Replacements in a minibinder for a Clostridium acetyltransferase

The target was ribosomal protein S18-alanine N-acetyltransferase from Clostridium.

Target sequence: MKRRLNKMTDLTVEKLSPLNILGVKDICDLSFATPWSLISIEKELINKNAVYIVIRLGNKVVAFGGCWLILDEAHITNIAVHPNFRGNSFGDIVVENLINSCKELKISSMTLEVRASNLAAINLYKKHNFTLEGVRKNFYEHPNEDAHIMWNYNI

Starting binder: MSEETERKLEKAFRLVRPLFVKIILDYLARGEEIEYDEEALEEILNRGASDEEIDEFARENGVSPEEVREYMREQLRKIFDFLKEN

All structures and binding effects described here were computed, so however reasonable they seem, they remain unmeasured predictions.

Design 1. In the starting binder, which served as the first reference, helix 1 received two replacements: Arg17 to Gln and Ile23 to Met. Arg17 had formed a salt bridge with target Glu73 and lain against His75, while Ile23 had touched target Phe139. The calculation disfavored the pair. Gln17 hydrogen-bonded to Glu73 and touched His75 and Trp151, but Met23 found no lasting partner. Losing either the charge pairing or the hydrophobic contact could have been responsible.

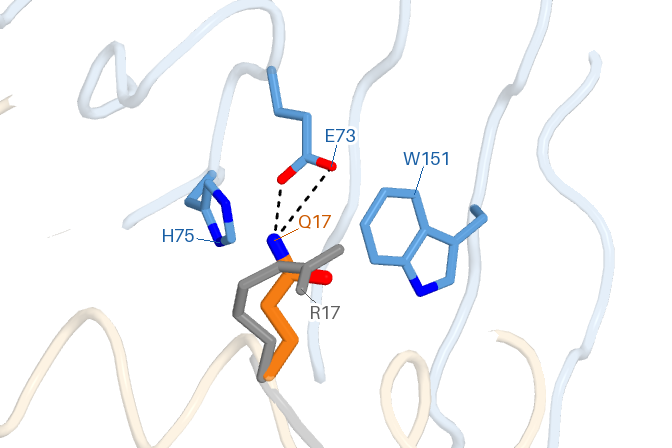
Arg17 to Gln near target Glu73, His75 and Trp151, with the old side chain gray, the new one orange and target residues blue. These views use one predicted model apiece and draw its polar contacts as dashes; the text counts only contacts that most of the models share.

Design 2. The replacement was Arg14 to Lys, in helix 1. The arginine had rested against target Trp151 and Tyr153, with a backbone hydrogen bond to Trp151. The change was computed to be about neutral, and the reference stayed. Lys14 gave up those contacts for a salt bridge with target Glu133, apparently an even trade.

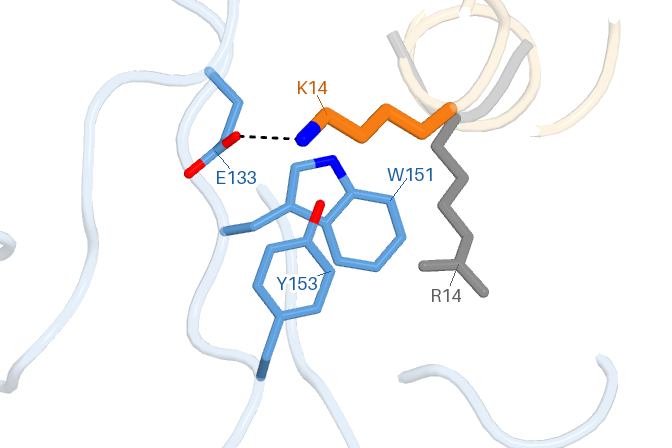
Arg14 to Lys, with target Glu133, Trp151 and Tyr153.

Design 3. Binder Ile24, which lay against target Trp68 from helix 1, was changed to Lys. This was disfavored by the calculation. The lysine still reached Trp68, but farther along the helix, Leu15 lost target Glu133 and Pro18 lost target Thr111. A flexible, charged side chain probably made a poorer neighbor for the indole ring than a branched hydrocarbon.

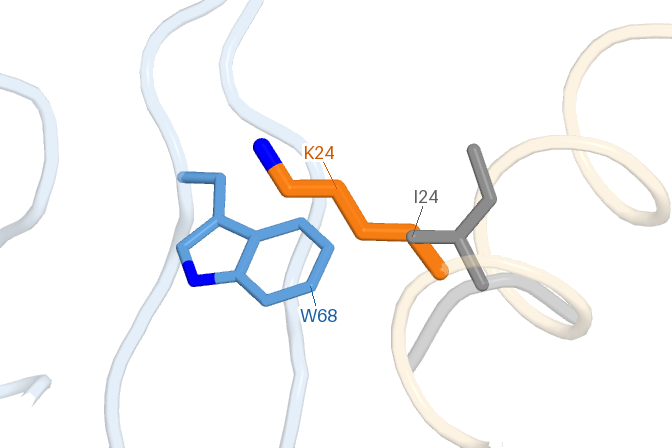
Ile24 to Lys, beside target Trp68.

Design 4. Pro18 to Phe in helix 1 was combined with Leu83 to Ile in helix 4. The proline had nestled among target Thr111, Ile149 and Trp151, and the leucine had touched target Trp68. Together they were computed to be unfavorable. Phe18 lay instead against target His75, Leu112 and Glu113, while Ile83 made no steady contact. The phenyl ring may have been too large for the proline's site, although the loss at position 83 could also have mattered.

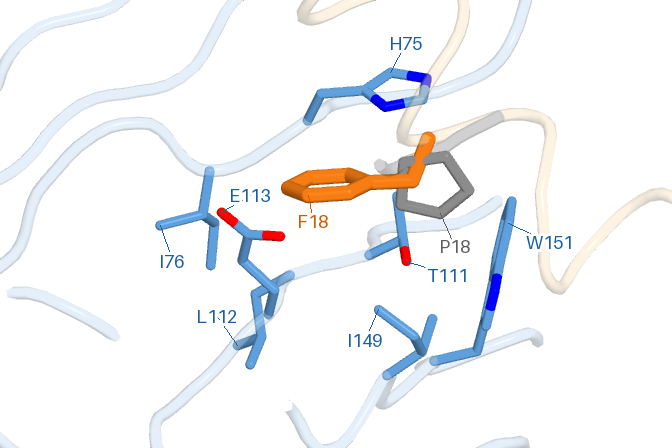
Pro18 to Phe, with the surrounding target residues, including His75, Thr111, Glu113, Ile149 and Trp151.

Design 5. Val21 to Ile altered a helix 1 residue that sat against target Ile70 and His75. The calculation favored it, and this design became the reference. Ile21 kept the same partners, so its extra methylene presumably filled the space between them more completely while preserving the beta-branched shape.

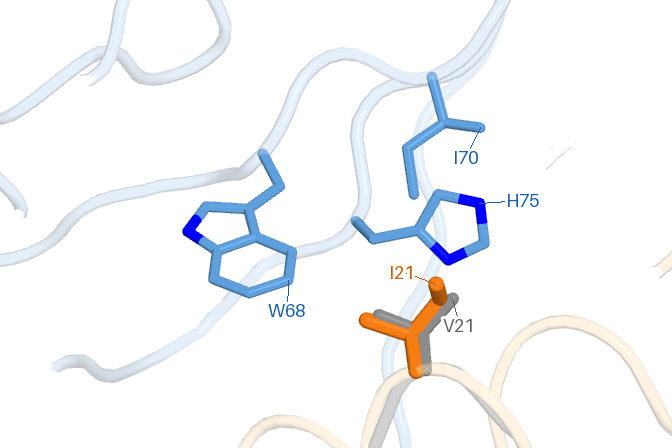
Val21 to Ile, with target Trp68, Ile70 and His75.

Design 6. Arg17 to Ile was made alone, at the binder position that paired with target Glu73 and touched His75. The result was computed to be unfavorable. Ile17 touched target His75 and Trp151 but offered nothing to the carboxylate of Glu73. Since the glutamine in design 1 had also removed the salt bridge, the positive charge seemed to be what counted here.

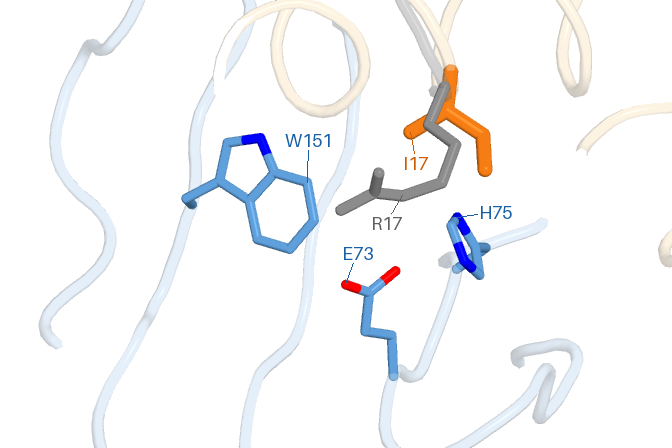
Arg17 to Ile, with target Glu73, His75 and Trp151.

Design 7. The replacements were Ile21 to Leu and Leu83 to Lys. Ile21 had contacted target Ile70 and His75, and Leu83 had contacted target Trp68. The calculation strongly disfavored this design. It could not place the binder reliably, so there were no new contacts to interpret. Altered branching at position 21 or a charge on the hydrophobic face of helix 4 might have been to blame.

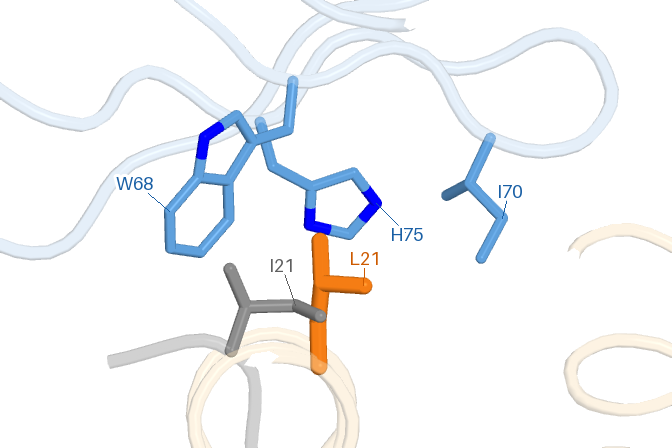
Ile21 to Leu, with target Trp68, Ile70 and His75.

Design 8. Ala29 to Gly removed a helix 1 methyl group that had touched target Trp36. This was computed to be highly unfavorable. Gly29 held no stable contact, binder Ile23 and Ile24 lost target Phe139 and Trp68, respectively, and Lys22 no longer lay against target Glu113. Glycine tends to loosen helices, which may explain why the effect spread well beyond the missing methyl.

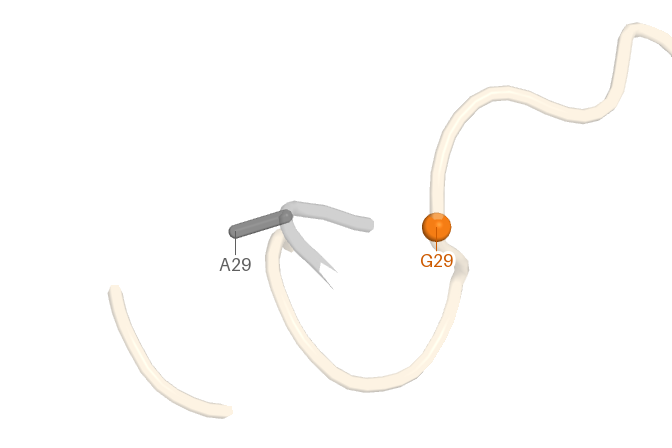
Ala29 to Gly, with the old binder superimposed on the new pose and no target residue near enough to draw.

Design 9. Lys22 to Arg in helix 1 came with Gly48 to Ala in helix 2. Lys22 had lain against target Glu113 and Phe139, and Gly48 had made a backbone hydrogen bond to target Arg136. The pair was favored by the calculation and carried forward in the new reference. Arg22 kept the lysine's partners, formed a salt bridge with Glu113 and hydrogen-bonded to the backbone of target Ile76 and Thr77. Ala48 preserved the bond to Arg136. The guanidinium group, able to donate in several directions, offered a likely explanation, though alanine may also have steadied its helix.

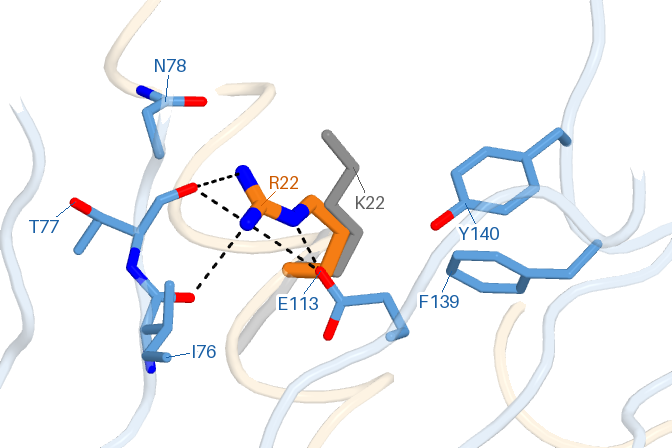
Lys22 to Arg, with target Ile76, Thr77, Asn78, Glu113, Phe139 and Tyr140.

Design 10. Leu28 to Val shortened a helix 1 residue that touched target Trp68 and made a backbone hydrogen bond to target Ser40. The calculation was essentially indifferent, and Leu28 was retained. Val28 kept both interactions and also reached target Trp36, suggesting that either aliphatic side chain could serve.

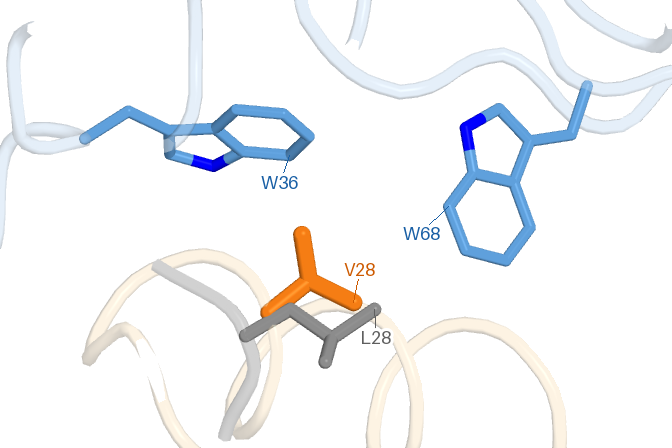
Leu28 to Val, with target Trp36 and Trp68.

Design 11. Helix 1 received Leu19 to Gln and Ile23 to Leu. Leu19 had been surrounded by target Glu113, Arg136, Phe139 and Ile149, with Ile23 also touching Phe139. The combination was strongly disfavored by the calculation. Gln19 kept only Phe139, Leu23 had no persistent contact, and binder Pro18 left its site at target Thr111, Ile149 and Trp151. A polar amide probably suited the leucine's enclosed position poorly, but its effect could not be separated from that of Leu23.

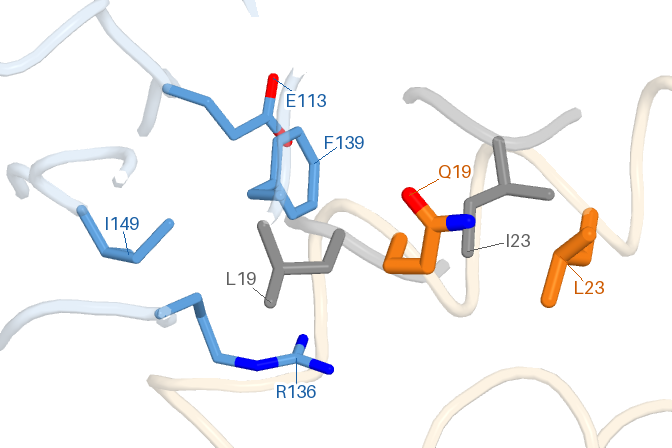
Leu19 to Gln and Ile23 to Leu, with target Glu113, Arg136, Phe139 and Ile149.

Design 12. In helix 4, Ile79 to Tyr enlarged a side chain that had touched target Ile70. The change was computed to be very unfavorable. Tyr79 kept Ile70, reached target Leu71 and hydrogen-bonded to target Glu73, but the binder shifted and its Pro18 lost target Ile149 and Trp151. Accommodating the ring seemed to cost more at helix 1 than it gained locally.

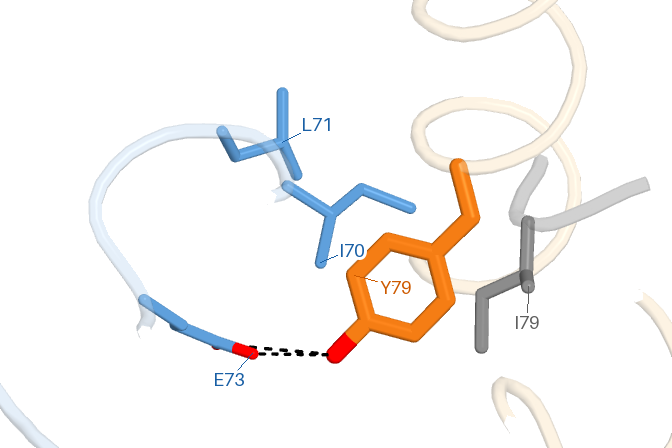
Ile79 to Tyr, with target Ile70, Leu71 and Glu73.

Design 13. Ile24 to Val in helix 1 was paired with Arg47 to Lys in helix 2. Ile24 had touched target Trp68, whereas Arg47 had made no sustained contact. The calculation favored this design, which became the reference. Val24 stayed against Trp68, Lys47 made a backbone hydrogen bond to target Arg136, and binder Arg17 gained target Trp151. Unlike the lysine in design 3, valine kept position 24 hydrophobic, but these modest changes did not reveal which replacement helped.

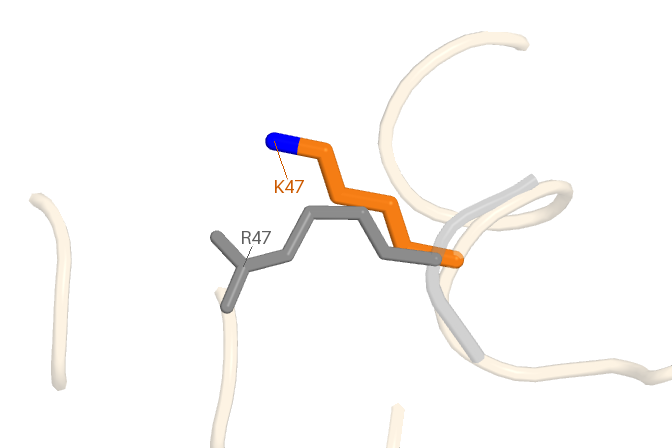
Arg47 to Lys, with no target residue near enough to draw.

Design 14. Lys11 to Arg in helix 1 was combined with Ile79 to Tyr. Lys11 had no regular partner on the target, and Ile79 had rested against target Ile70. This pair was computed to be markedly unfavorable. Arg11 likewise stayed free, and Tyr79 repeated its contacts with target Ile70, Leu71 and Glu73. Meanwhile, binder Leu19 lost target Glu113 and Ile23 lost target Phe139. Given design 12, the tyrosine was the likelier cause.

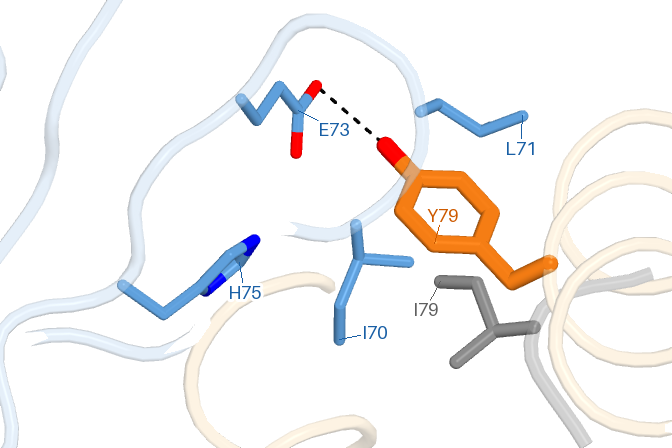
Ile79 to Tyr, with target Ile70, Leu71, Glu73 and His75.

Design 15. The replacements were Leu15 to Asn and Arg22 to Gln, both in helix 1. Leu15 had touched target Glu133 and Ile149, while Arg22 had bonded to target Glu113 and the backbone of Ile76 and Thr77. The calculation disfavored the pair. Asn15 kept Ile149 and hydrogen-bonded to target Trp151 and the backbone of Glu133. Gln22 still lay against target Glu113 and Phe139, but without the salt bridge or backbone bonds. Their loss was a plausible cause, although Asn15 may have contributed.

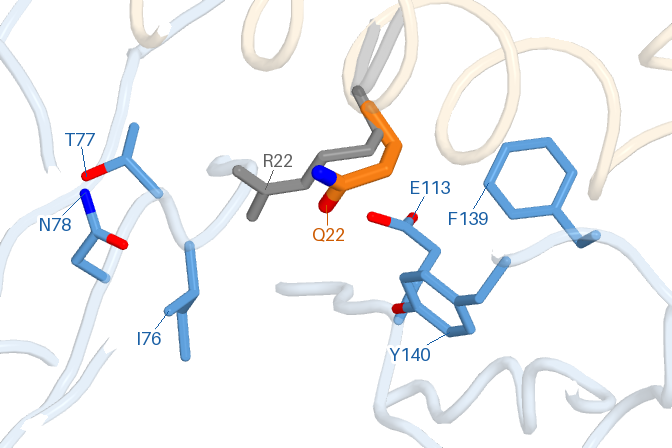
Arg22 to Gln, with target Ile76, Thr77, Asn78, Glu113, Phe139 and Tyr140.

Design 13 was the best overall, strongly favored over the starting binder by the calculation and with a confidently predicted interface. It carried Val21 to Ile, Lys22 to Arg, Ile24 to Val, Arg47 to Lys and Gly48 to Ala.

Final binder: MSEETERKLEKAFRLVRPLFIRIVLDYLARGEEIEYDEEALEEILNKAASDEEIDEFARENGVSPEEVREYMREQLRKIFDFLKEN

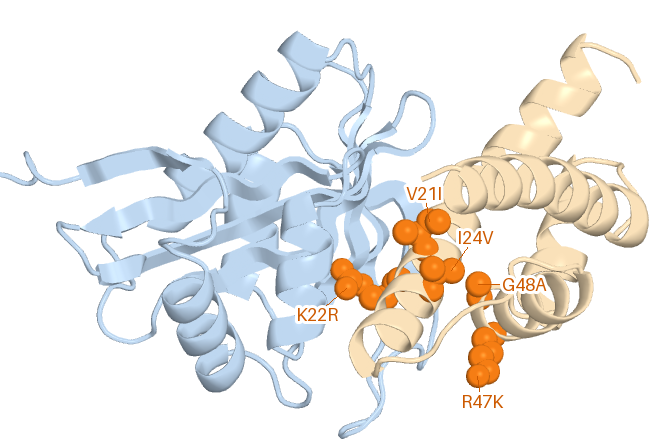
The final complex, with the target pale blue, the binder pale orange and side chains differing from the start as orange spheres.

For this target, the predictions favored a binder whose helix 1 presented compact nonpolar side chains: Pro18 against target Thr111, Ile149 and Trp151, Leu19 and Ile23 against Phe139, Ile21 against Ile70 and His75, Val24 and Leu25 against Trp68, and Ala29 against Trp36. Binder Arg17 and Arg22 supplied positive charges for target Glu73 and Glu113, with Arg22 also bonding to exposed backbone. Helix 4 added hydrophobic support through Ile79, Phe82 and Leu83 around target Trp68 to Ile70. Binder position 14 accepted Arg or Lys, and position 28 accepted Leu or Val.

The predictions argued against removing the charge at binder position 17, and against Lys24, Gly29 and Tyr79. Evidence from paired replacements also cautioned, less firmly, against a bulky residue at 18, polar residues at 15, 19 or 83, a neutral residue at 22, and exchanging Ile21 or Ile23 for an unbranched or differently branched side chain. New hydrogen bonds brought no predicted benefit when they came at the expense of the fit of helix 1.